Substitutions in a minibinder against a bacterial NUDIX hydrolase

The target is a bacterial NUDIX hydrolase: MAAGEPEVVAAGGILIRPGPAGPEVLVVHRPRYDDWSFPKGKQDPGETPEQTARREVGEETGITATLGPYLGVVRYRDHCDQPKVVHYWQMAPGPEPPVAPDDEVDRLLWCAPEAAARLLTYPHDRALLGRLEGHR

The starting minibinder is: GQEEARLIAEIAAVIRQVLRQGDVITLASLYARWGPPEYERAVQSLLREVDGGSEEARRLRQALEIADSVREAERRRAR

The predicted pose of the binder on its target:
């Protein structure tokens, strides 16, 4: 990487549960960008990426989730043209219903993979569906 | 085929989820993302499962009306 512009570190999770049409993942809508993606956010000072993923998933979905397999990173430039590295974990949701507790996310939907692939806005998010482990 | 039937079932599950929340604006967004044939087939599949006079049936017919409204708006823009 060229010296100069540091990457913004973020982390998030792909929550997966059984559903009526097969396993489902939780996708979120952000009204600011009118986009559908997975819950994630910027690392706070002193956090590991794992801690960031848990905190951001909890903040954006209202669900306490257990980390499962690490899915690796995606890299892209965000809407402010800042280089970003985002760490993702597959996660098991706790029993809470999804709730958008802040104003960054306004909708949360459980979607099985084919519907999710057609709902997700960004190719790097669609590619993450192929990294999920141990599932149908 | 089997893949299309699976997609229709997946879309139907999401539509039912959204209708329980009463979120008409999200239905319009879903129509735009999934397109007319799959969305409408999913709604028709759900309608076959419920009593025609039920509140569920009314909401499903509303989902089709939203699809019609989106399609009409698109046609007007294309002129």
């Amino acid at each position: 990487m060229a010296a100069g512009e540091p990457e913004v570190v973020a982390a998030g999770g792909i929550l997966i549960r059984p559903g009526p049409a097969g396993p489902e993942v939780l996708v979120v809508h952000r009204p600011r960008y009118d986009d559908w993606s997975f819950p994630k956010g910027k690392q706070d000072p002193g956090e590991t990426p794992e801690q960031t993923a848990r905190r951001e998933v909890g903040e954006e979905t209202g669900i306490t989730a257990t980390l499962g397999p690490y899915l690796g990173v995606v890299r892209y430039r965000d809407h402010c043209d800042q280089p970003k590295v985002v760490h993702y974990w597959q996660m098991a949701p706790g029993p809470e219903p999804p709730v958008a507790p802040d104003d960054e996310v306004d909708r949360l939907l459980w979607c099985a993979p084919e519907a999710a692939a057609r709902l997700l806005t960004y190719p790097h998010d669609r590619a993450l569906l192929g990294r999920l482990e141990g599932h149908r | 085929g089997q893949e299309e039937a699976r997609l229709i079932a997946e879309i139907a599950a999401v539509i039912r989820q959204v209708l329980r929340q009463g979120d008409v604006i999200t239905l319009a967004s879903l129509y735009a993302r999934w397109g007319p044939p799959e969305y409408e087939r999913a709604v028709q599949s759900l309608l076959r499962e419920v009593d025609g006079g039920s509140e569920e049936a009314r909401r499903l017919r509303q989902a089709l009306e939203i699809a019609d409204s989106v399609r009409e708006a698109e046609r007007r823009r294309a002129r």

All structures here are predicted, and every change in binding is a computed assessment of those structures, not a measurement.

Step 1, p.Thr26Val in the binder's second helix, is predicted to be strongly deleterious. Thr26 hydrogen bonds to target Arg107 and rests against it, whereas the valine variant has no reliable pose. Valine lacks the hydroxyl, which may matter in this background. The starting design remains the parent, the design to which each substitution is applied.

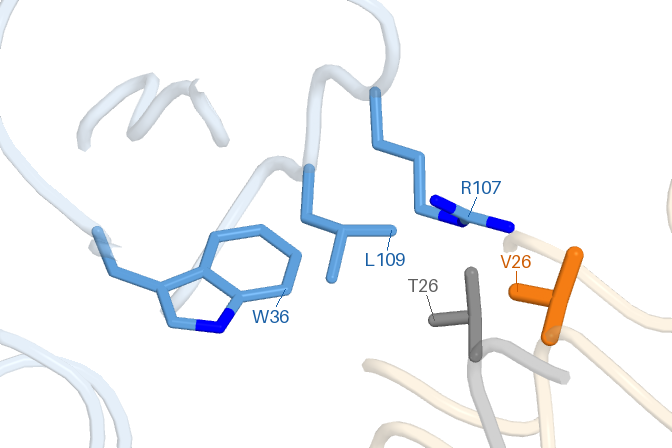
p.Thr26Val overlaid on the parent's pose near target Trp36, Arg107 and Leu109, with the old side chain gray, the new one orange and target residues blue. Dashes in these pictures mark polar contacts in a single prediction; only those that persist from model to model count as bonds in the text.

Step 2, p.Gln17Phe in the first helix, underperforms badly in silico. Gln17 lies against target Leu109 and Trp110 and hydrogen bonds to the Trp110 backbone. Phenylalanine is bulkier and cannot make that bond, which may be why the variant cannot be placed with confidence.

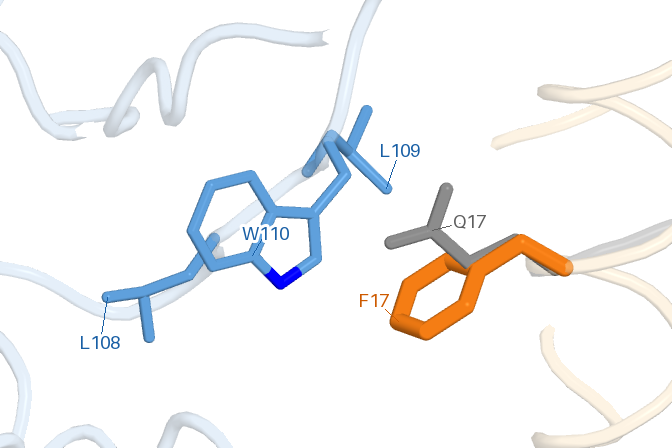
p.Gln17Phe overlaid near target Leu108, Leu109 and Trp110.

With p.Trp34Val in the second helix, step 3, the modelled interaction gets stronger. Trp34 contacts target Ala115 and Arg118 and bonds to the Ala115 backbone. Val34 keeps the Arg118 contact and hydrogen bonds to it through its own backbone. Binder Thr26 and Ser29 now reach target Trp36, and binder Asp23 settles against target Arg107, so the smaller side chain perhaps lets the helix seat better. This variant becomes the parent.

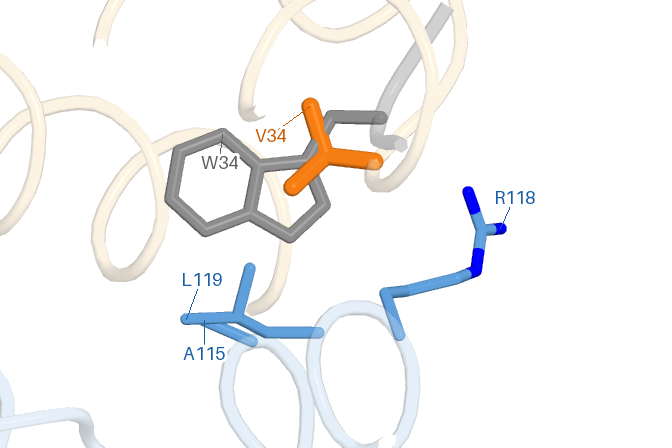
p.Trp34Val with target Ala115, Arg118 and Leu119.

Step 4, p.Leu7Tyr, is far inferior by the score. Leu7, in the first helix, sits against target Glu114 and Arg118. The tyrosine variant has no dependable pose, possibly because the longer, rigid side chain fits poorly against that target helix.

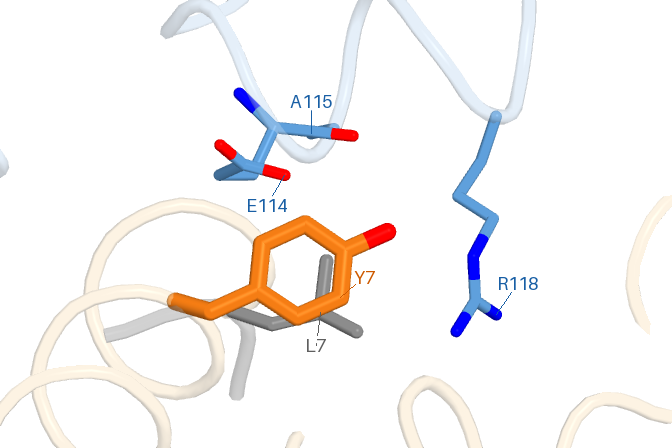
p.Leu7Tyr overlaid near target Glu114, Ala115 and Arg118.

Step 5 pairs p.Arg6Phe with p.Ser29Tyr and is computed to be highly unfavorable. In the parent, Arg6 only grazes target Ala21, while Ser29 hydrogen bonds to target Trp36. Tyrosine could crowd that site, but the variant's placement is uncertain and either substitution may be responsible.

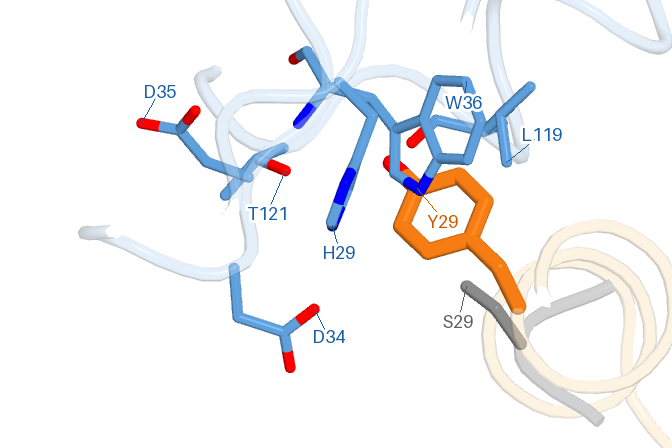
p.Ser29Tyr overlaid near target His29, Asp34 and Trp36.

In step 6, p.Ala9Ser with p.Ile25Trp makes the modelled interaction much weaker. Ala9 brushes target Ala21, and Ile25 leans on target Arg107. No trustworthy pose emerges, so the cost of the bulky tryptophan cannot be separated from that of the serine.

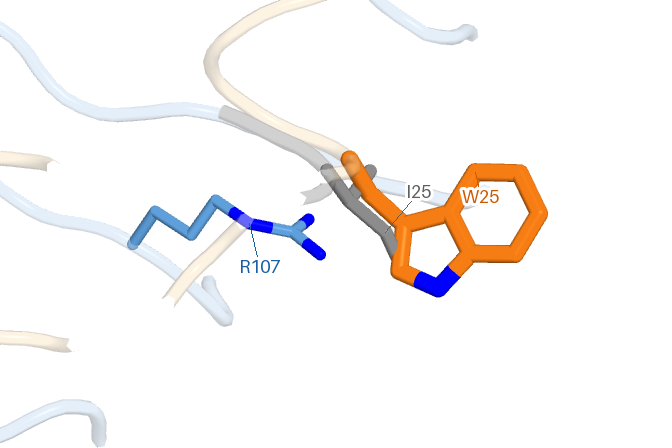
p.Ile25Trp with target Arg107.

Step 7 combines p.Leu7Tyr and p.Arg33Lys, and greatly underperforms in silico. Arg33, in the second helix, hydrogen bonds to the backbone of target Leu119 and Leu120. The variant's contacts are unresolved, and since Tyr7 alone has a similar effect, this says little about lysine.

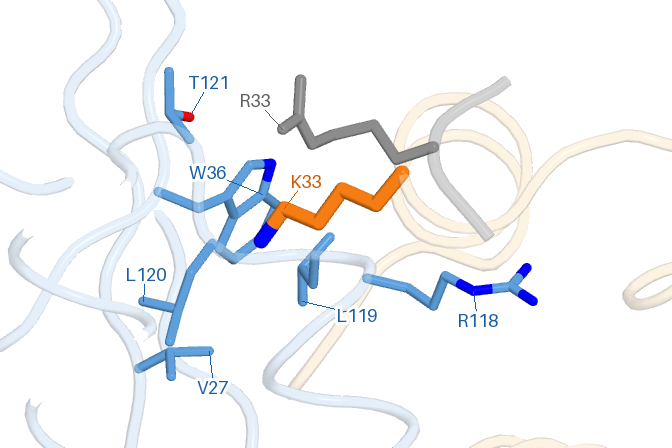
p.Arg33Lys overlaid near target Leu119, Leu120 and Thr121.

Step 8, p.Glu10Ile in the first helix, is predicted to be severely deleterious. Glu10 touches target Ala112 and Glu114 and bonds to the backbone of Glu114 and Ala115, as a carboxylate often does at the start of a helix. Ile10 holds no consistent contact, and the binder adopts a different pose. Lost bonds, branched bulk or both could be the cause.

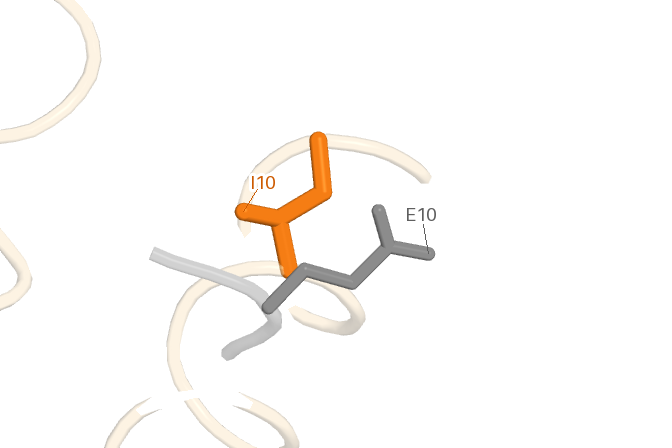
p.Glu10Ile with the old binder laid onto the new pose and no target residue close enough to draw.

Step 9, p.Ile11Arg with p.Ile25Pro, is far inferior by the score. Ile11 is in marginal contact with target Ala115, and Ile25 meets target Arg107. Proline may distort the second helix, but without a credible pose neither substitution can be singled out.

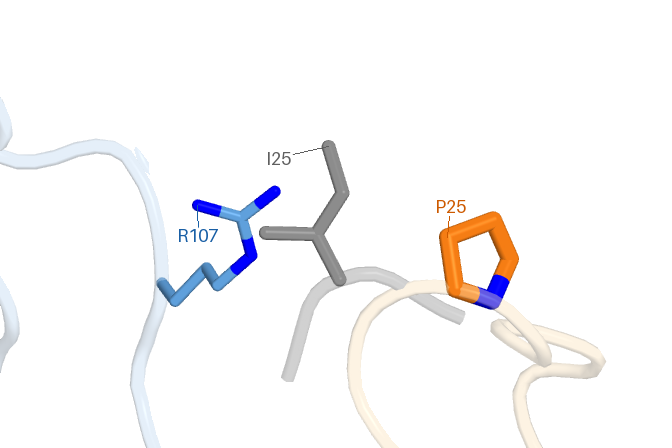
p.Ile25Pro overlaid near target Arg107.

For p.Gln21Met in the first helix, step 10, the computed effect is very unfavorable. Gln21 only skims target Leu108 and Leu109, yet the methionine variant cannot be positioned reliably. These light contacts do not explain so large a loss.

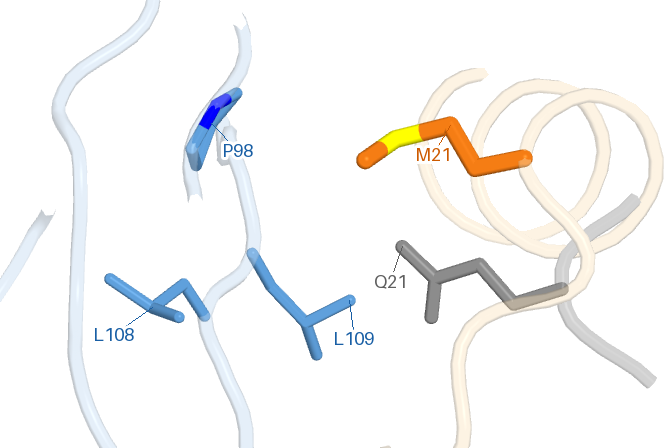
p.Gln21Met overlaid near target Pro98, Leu108 and Leu109.

Step 11 joins p.Glu10Leu to p.Gln17Phe, and the modelled interaction gets far weaker. Both substitutions replace side chains that bond to the target backbone with ones that cannot, and the pose becomes uncertain. Phe17 alone could account for this.

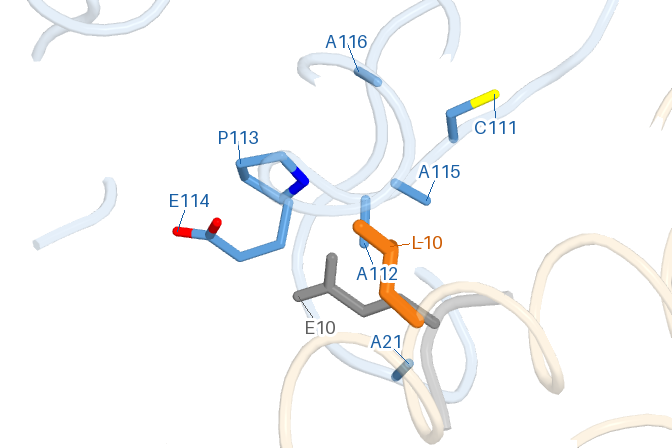
p.Glu10Leu overlaid near target Ala112, Glu114 and Ala115.

Step 12 applies p.Gln17Phe alone to the Val34 parent, and it is again predicted to be strongly deleterious. As before, no convincing pose remains, suggesting that Val34 does not offset losing the glutamine's fit against target Leu109 and Trp110.

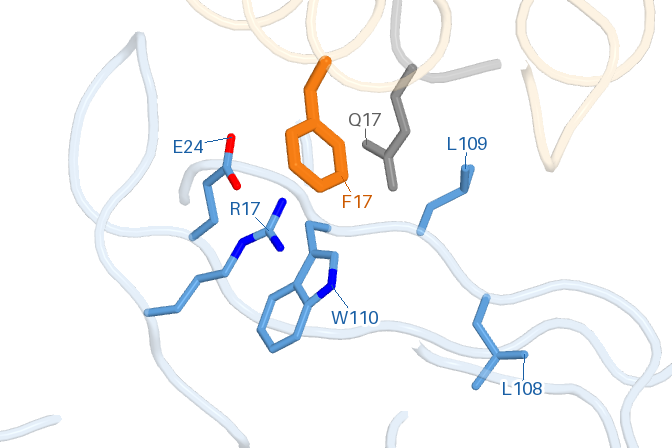
p.Gln17Phe overlaid near target Arg17, Glu24, Leu109 and Trp110.

Step 13, p.Arg33Leu, underperforms by a wide margin in silico. The variant has no settled placement. Leucine could in principle touch target Leu119, but its side chain cannot bond to the Leu119 and Leu120 backbone, so arginine's reach and hydrogen bond donors probably matter.

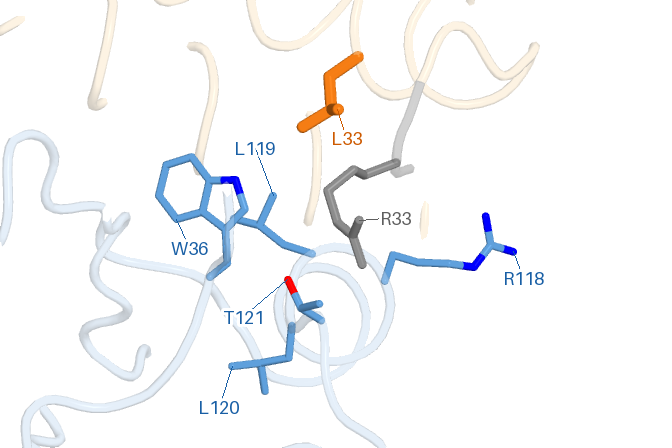
p.Arg33Leu overlaid near target Trp36, Leu119 and Leu120.

Step 14, p.Glu10Ala with p.Ala32Arg, is predicted to be beneficial. Ala10 gives up the backbone bonds to target Glu114 and Ala115, while Arg32 forms a salt bridge to target Asp34 where Ala32 has no lasting contact. Binder Arg6 regains a salt bridge to target Glu114, Ser29 bonds to target Asp34, and Arg33 bonds to the target Arg118 backbone, although Val34 loses its packing there. The new charge pair may drive the gain, and alanine may fit where isoleucine does not, but neither is isolated. Both pass into the new parent.

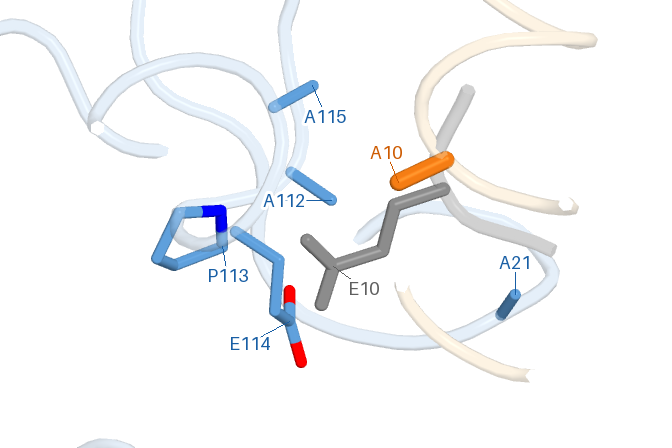
p.Glu10Ala with target Ala112, Glu114 and Ala115.

Step 15, p.Gln17Met, is inferior by the score. Methionine still touches target Leu109 but loses the packing and backbone bond at Trp110. Binder Ser29, Leu30 and Arg33 also lose contacts. Together with the phenylalanine results, this points to a role for glutamine's amide.

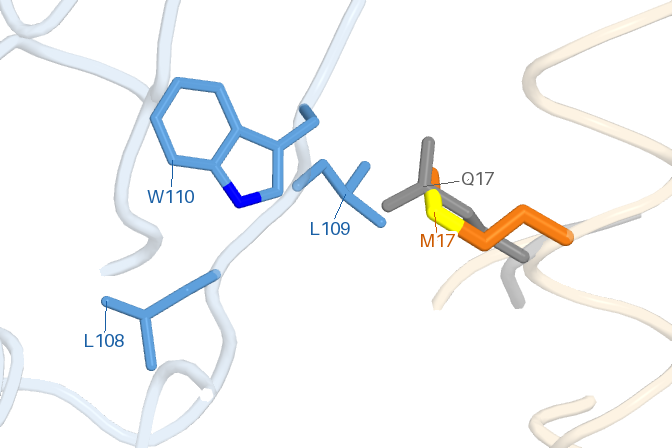
p.Gln17Met with target Leu108, Leu109 and Trp110.

In step 16, p.Ile25Lys with p.Thr26Val outperforms the parent in silico. Neither residue at position 25 engages the target steadily. Thr26 by now rests only on target Trp36, whereas Val26 nestles among target His29, Trp36 and Arg107. Binder Gln21 gains a bond to the target Leu108 backbone, and Asp23 trades its salt bridge and packing with target Arg107 for a bond from its own backbone. Val34 returns to target Arg118, while Leu30 eases off target Leu119. Unlike in step 1, threonine has no hydrogen bond to lose, which may explain the reversal, though Lys25 could also contribute. This variant becomes the parent.

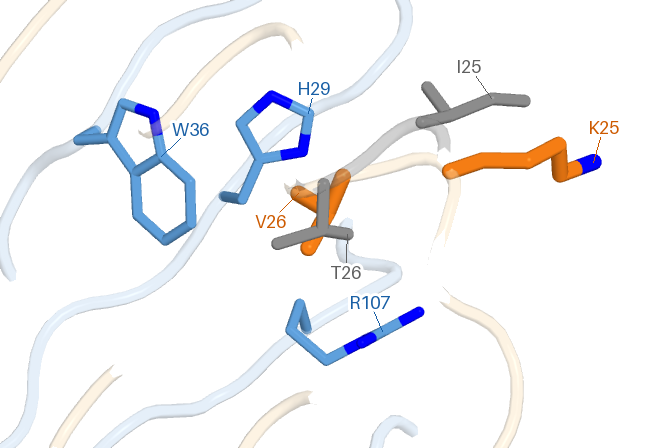
p.Thr26Val and p.Ile25Lys with target His29, Trp36 and Arg107.

Step 17, p.Ser29Ile, is computed to be unfavorable. Isoleucine stays against target Trp36 but forfeits serine's hydrogen bonds to Asp34 and Trp36, suggesting that a small hydroxyl suits this spot. Binder Gln21 and Asp23 also lose hydrogen bonds to the target strand, although Asp23 recovers its salt bridge to Arg107.

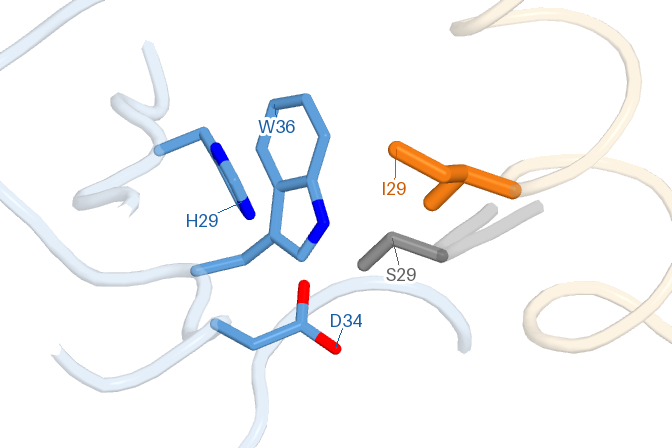
p.Ser29Ile with target His29, Asp34 and Trp36.

Step 18, p.Leu30Phe, is predicted to be neutral. Leu30 lightly touches target Trp36 and Leu119, and phenylalanine sits more fully against Leu119. Binder Ala10 also meets target Ala115, and Asp23 pairs with target Arg107. The added contacts bring no clear gain, so the parent keeps leucine.

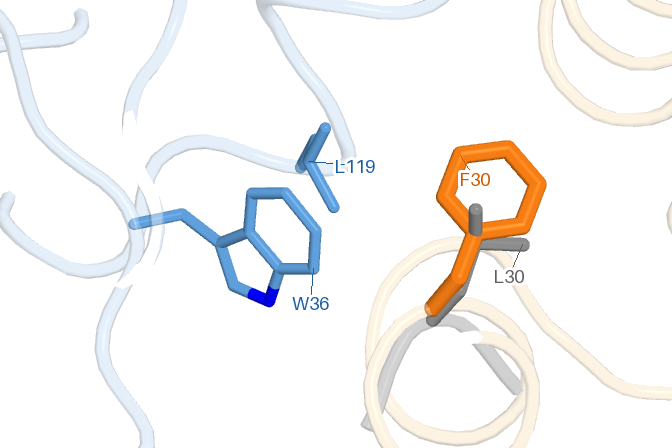
p.Leu30Phe with target Trp36 and Leu119.

With p.Arg32Gln and p.Arg33Lys in step 19, the modelled interaction gets weaker. Gln32 loses the salt bridge to target Asp34. Lys33 still touches target Leu119 and bonds to Thr121, but drops the Trp36 contact and the backbone bonds along Arg118 to Leu120. Binder Gln21 and Asp23 shift much as in step 17. Either substitution could account for the decline, and neither is kept.

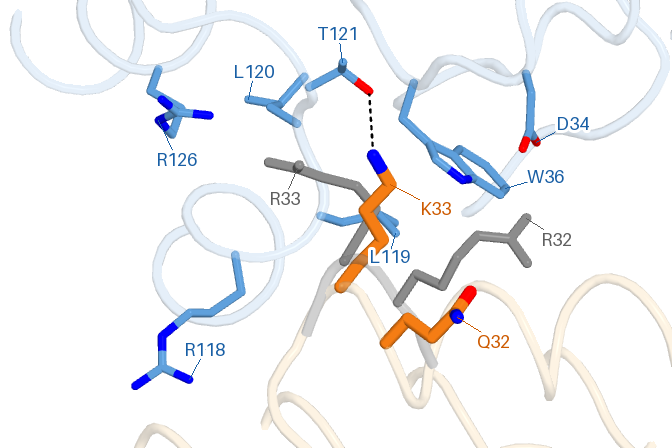
p.Arg33Lys and p.Arg32Gln with target Asp34, Trp36 and Arg118 to Thr121.

The best design of the series is the step 16 variant, far superior to the start by the score and with a confidently predicted interface. It carries p.Glu10Ala, p.Ile25Lys, p.Thr26Val, p.Ala32Arg and p.Trp34Val: GQEEARLIAAIAAVIRQVLRQGDVKVLASLYRRVGPPEYERAVQSLLREVDGGSEEARRLRQALEIADSVREAERRRAR

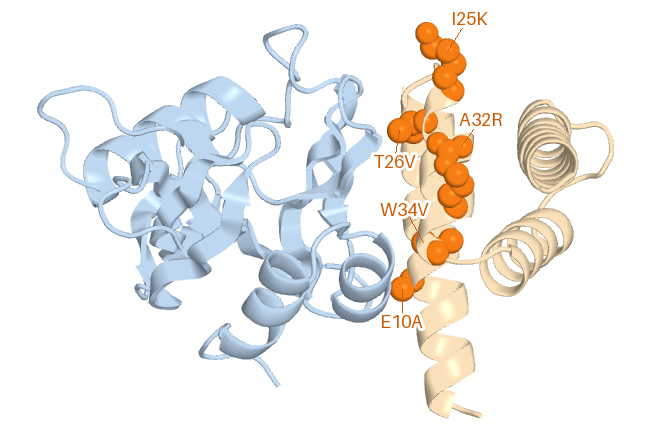
The whole final complex, with the target pale blue, the binder pale orange and side chains that differ from the start as orange spheres.

Against this target, the predictions favor polar side chains that reach its backbone: binder Gln17 at target Trp110, Gln21 at Leu108, and Arg33 at Arg118 to Leu120, despite the like charge of nearby target Arg126. Around target Asp34 and Trp36, they favor a small hydroxyl at binder position 29 and, on evidence from paired substitutions, arginine at 32 and valine at 26, the latter only in the later background. Moderate aliphatic side chains supply packing, with binder Leu7 and Val34 on target Arg118, Val14 on Cys111 and Val18 on Leu109. Binder Arg6 and Glu38 add salt bridges to target Glu114 and Arg118. The predictions disfavor hydrophobic replacements at binder positions 17, 21, 29 and 33, tyrosine at 7, isoleucine at 10 and tryptophan at 34.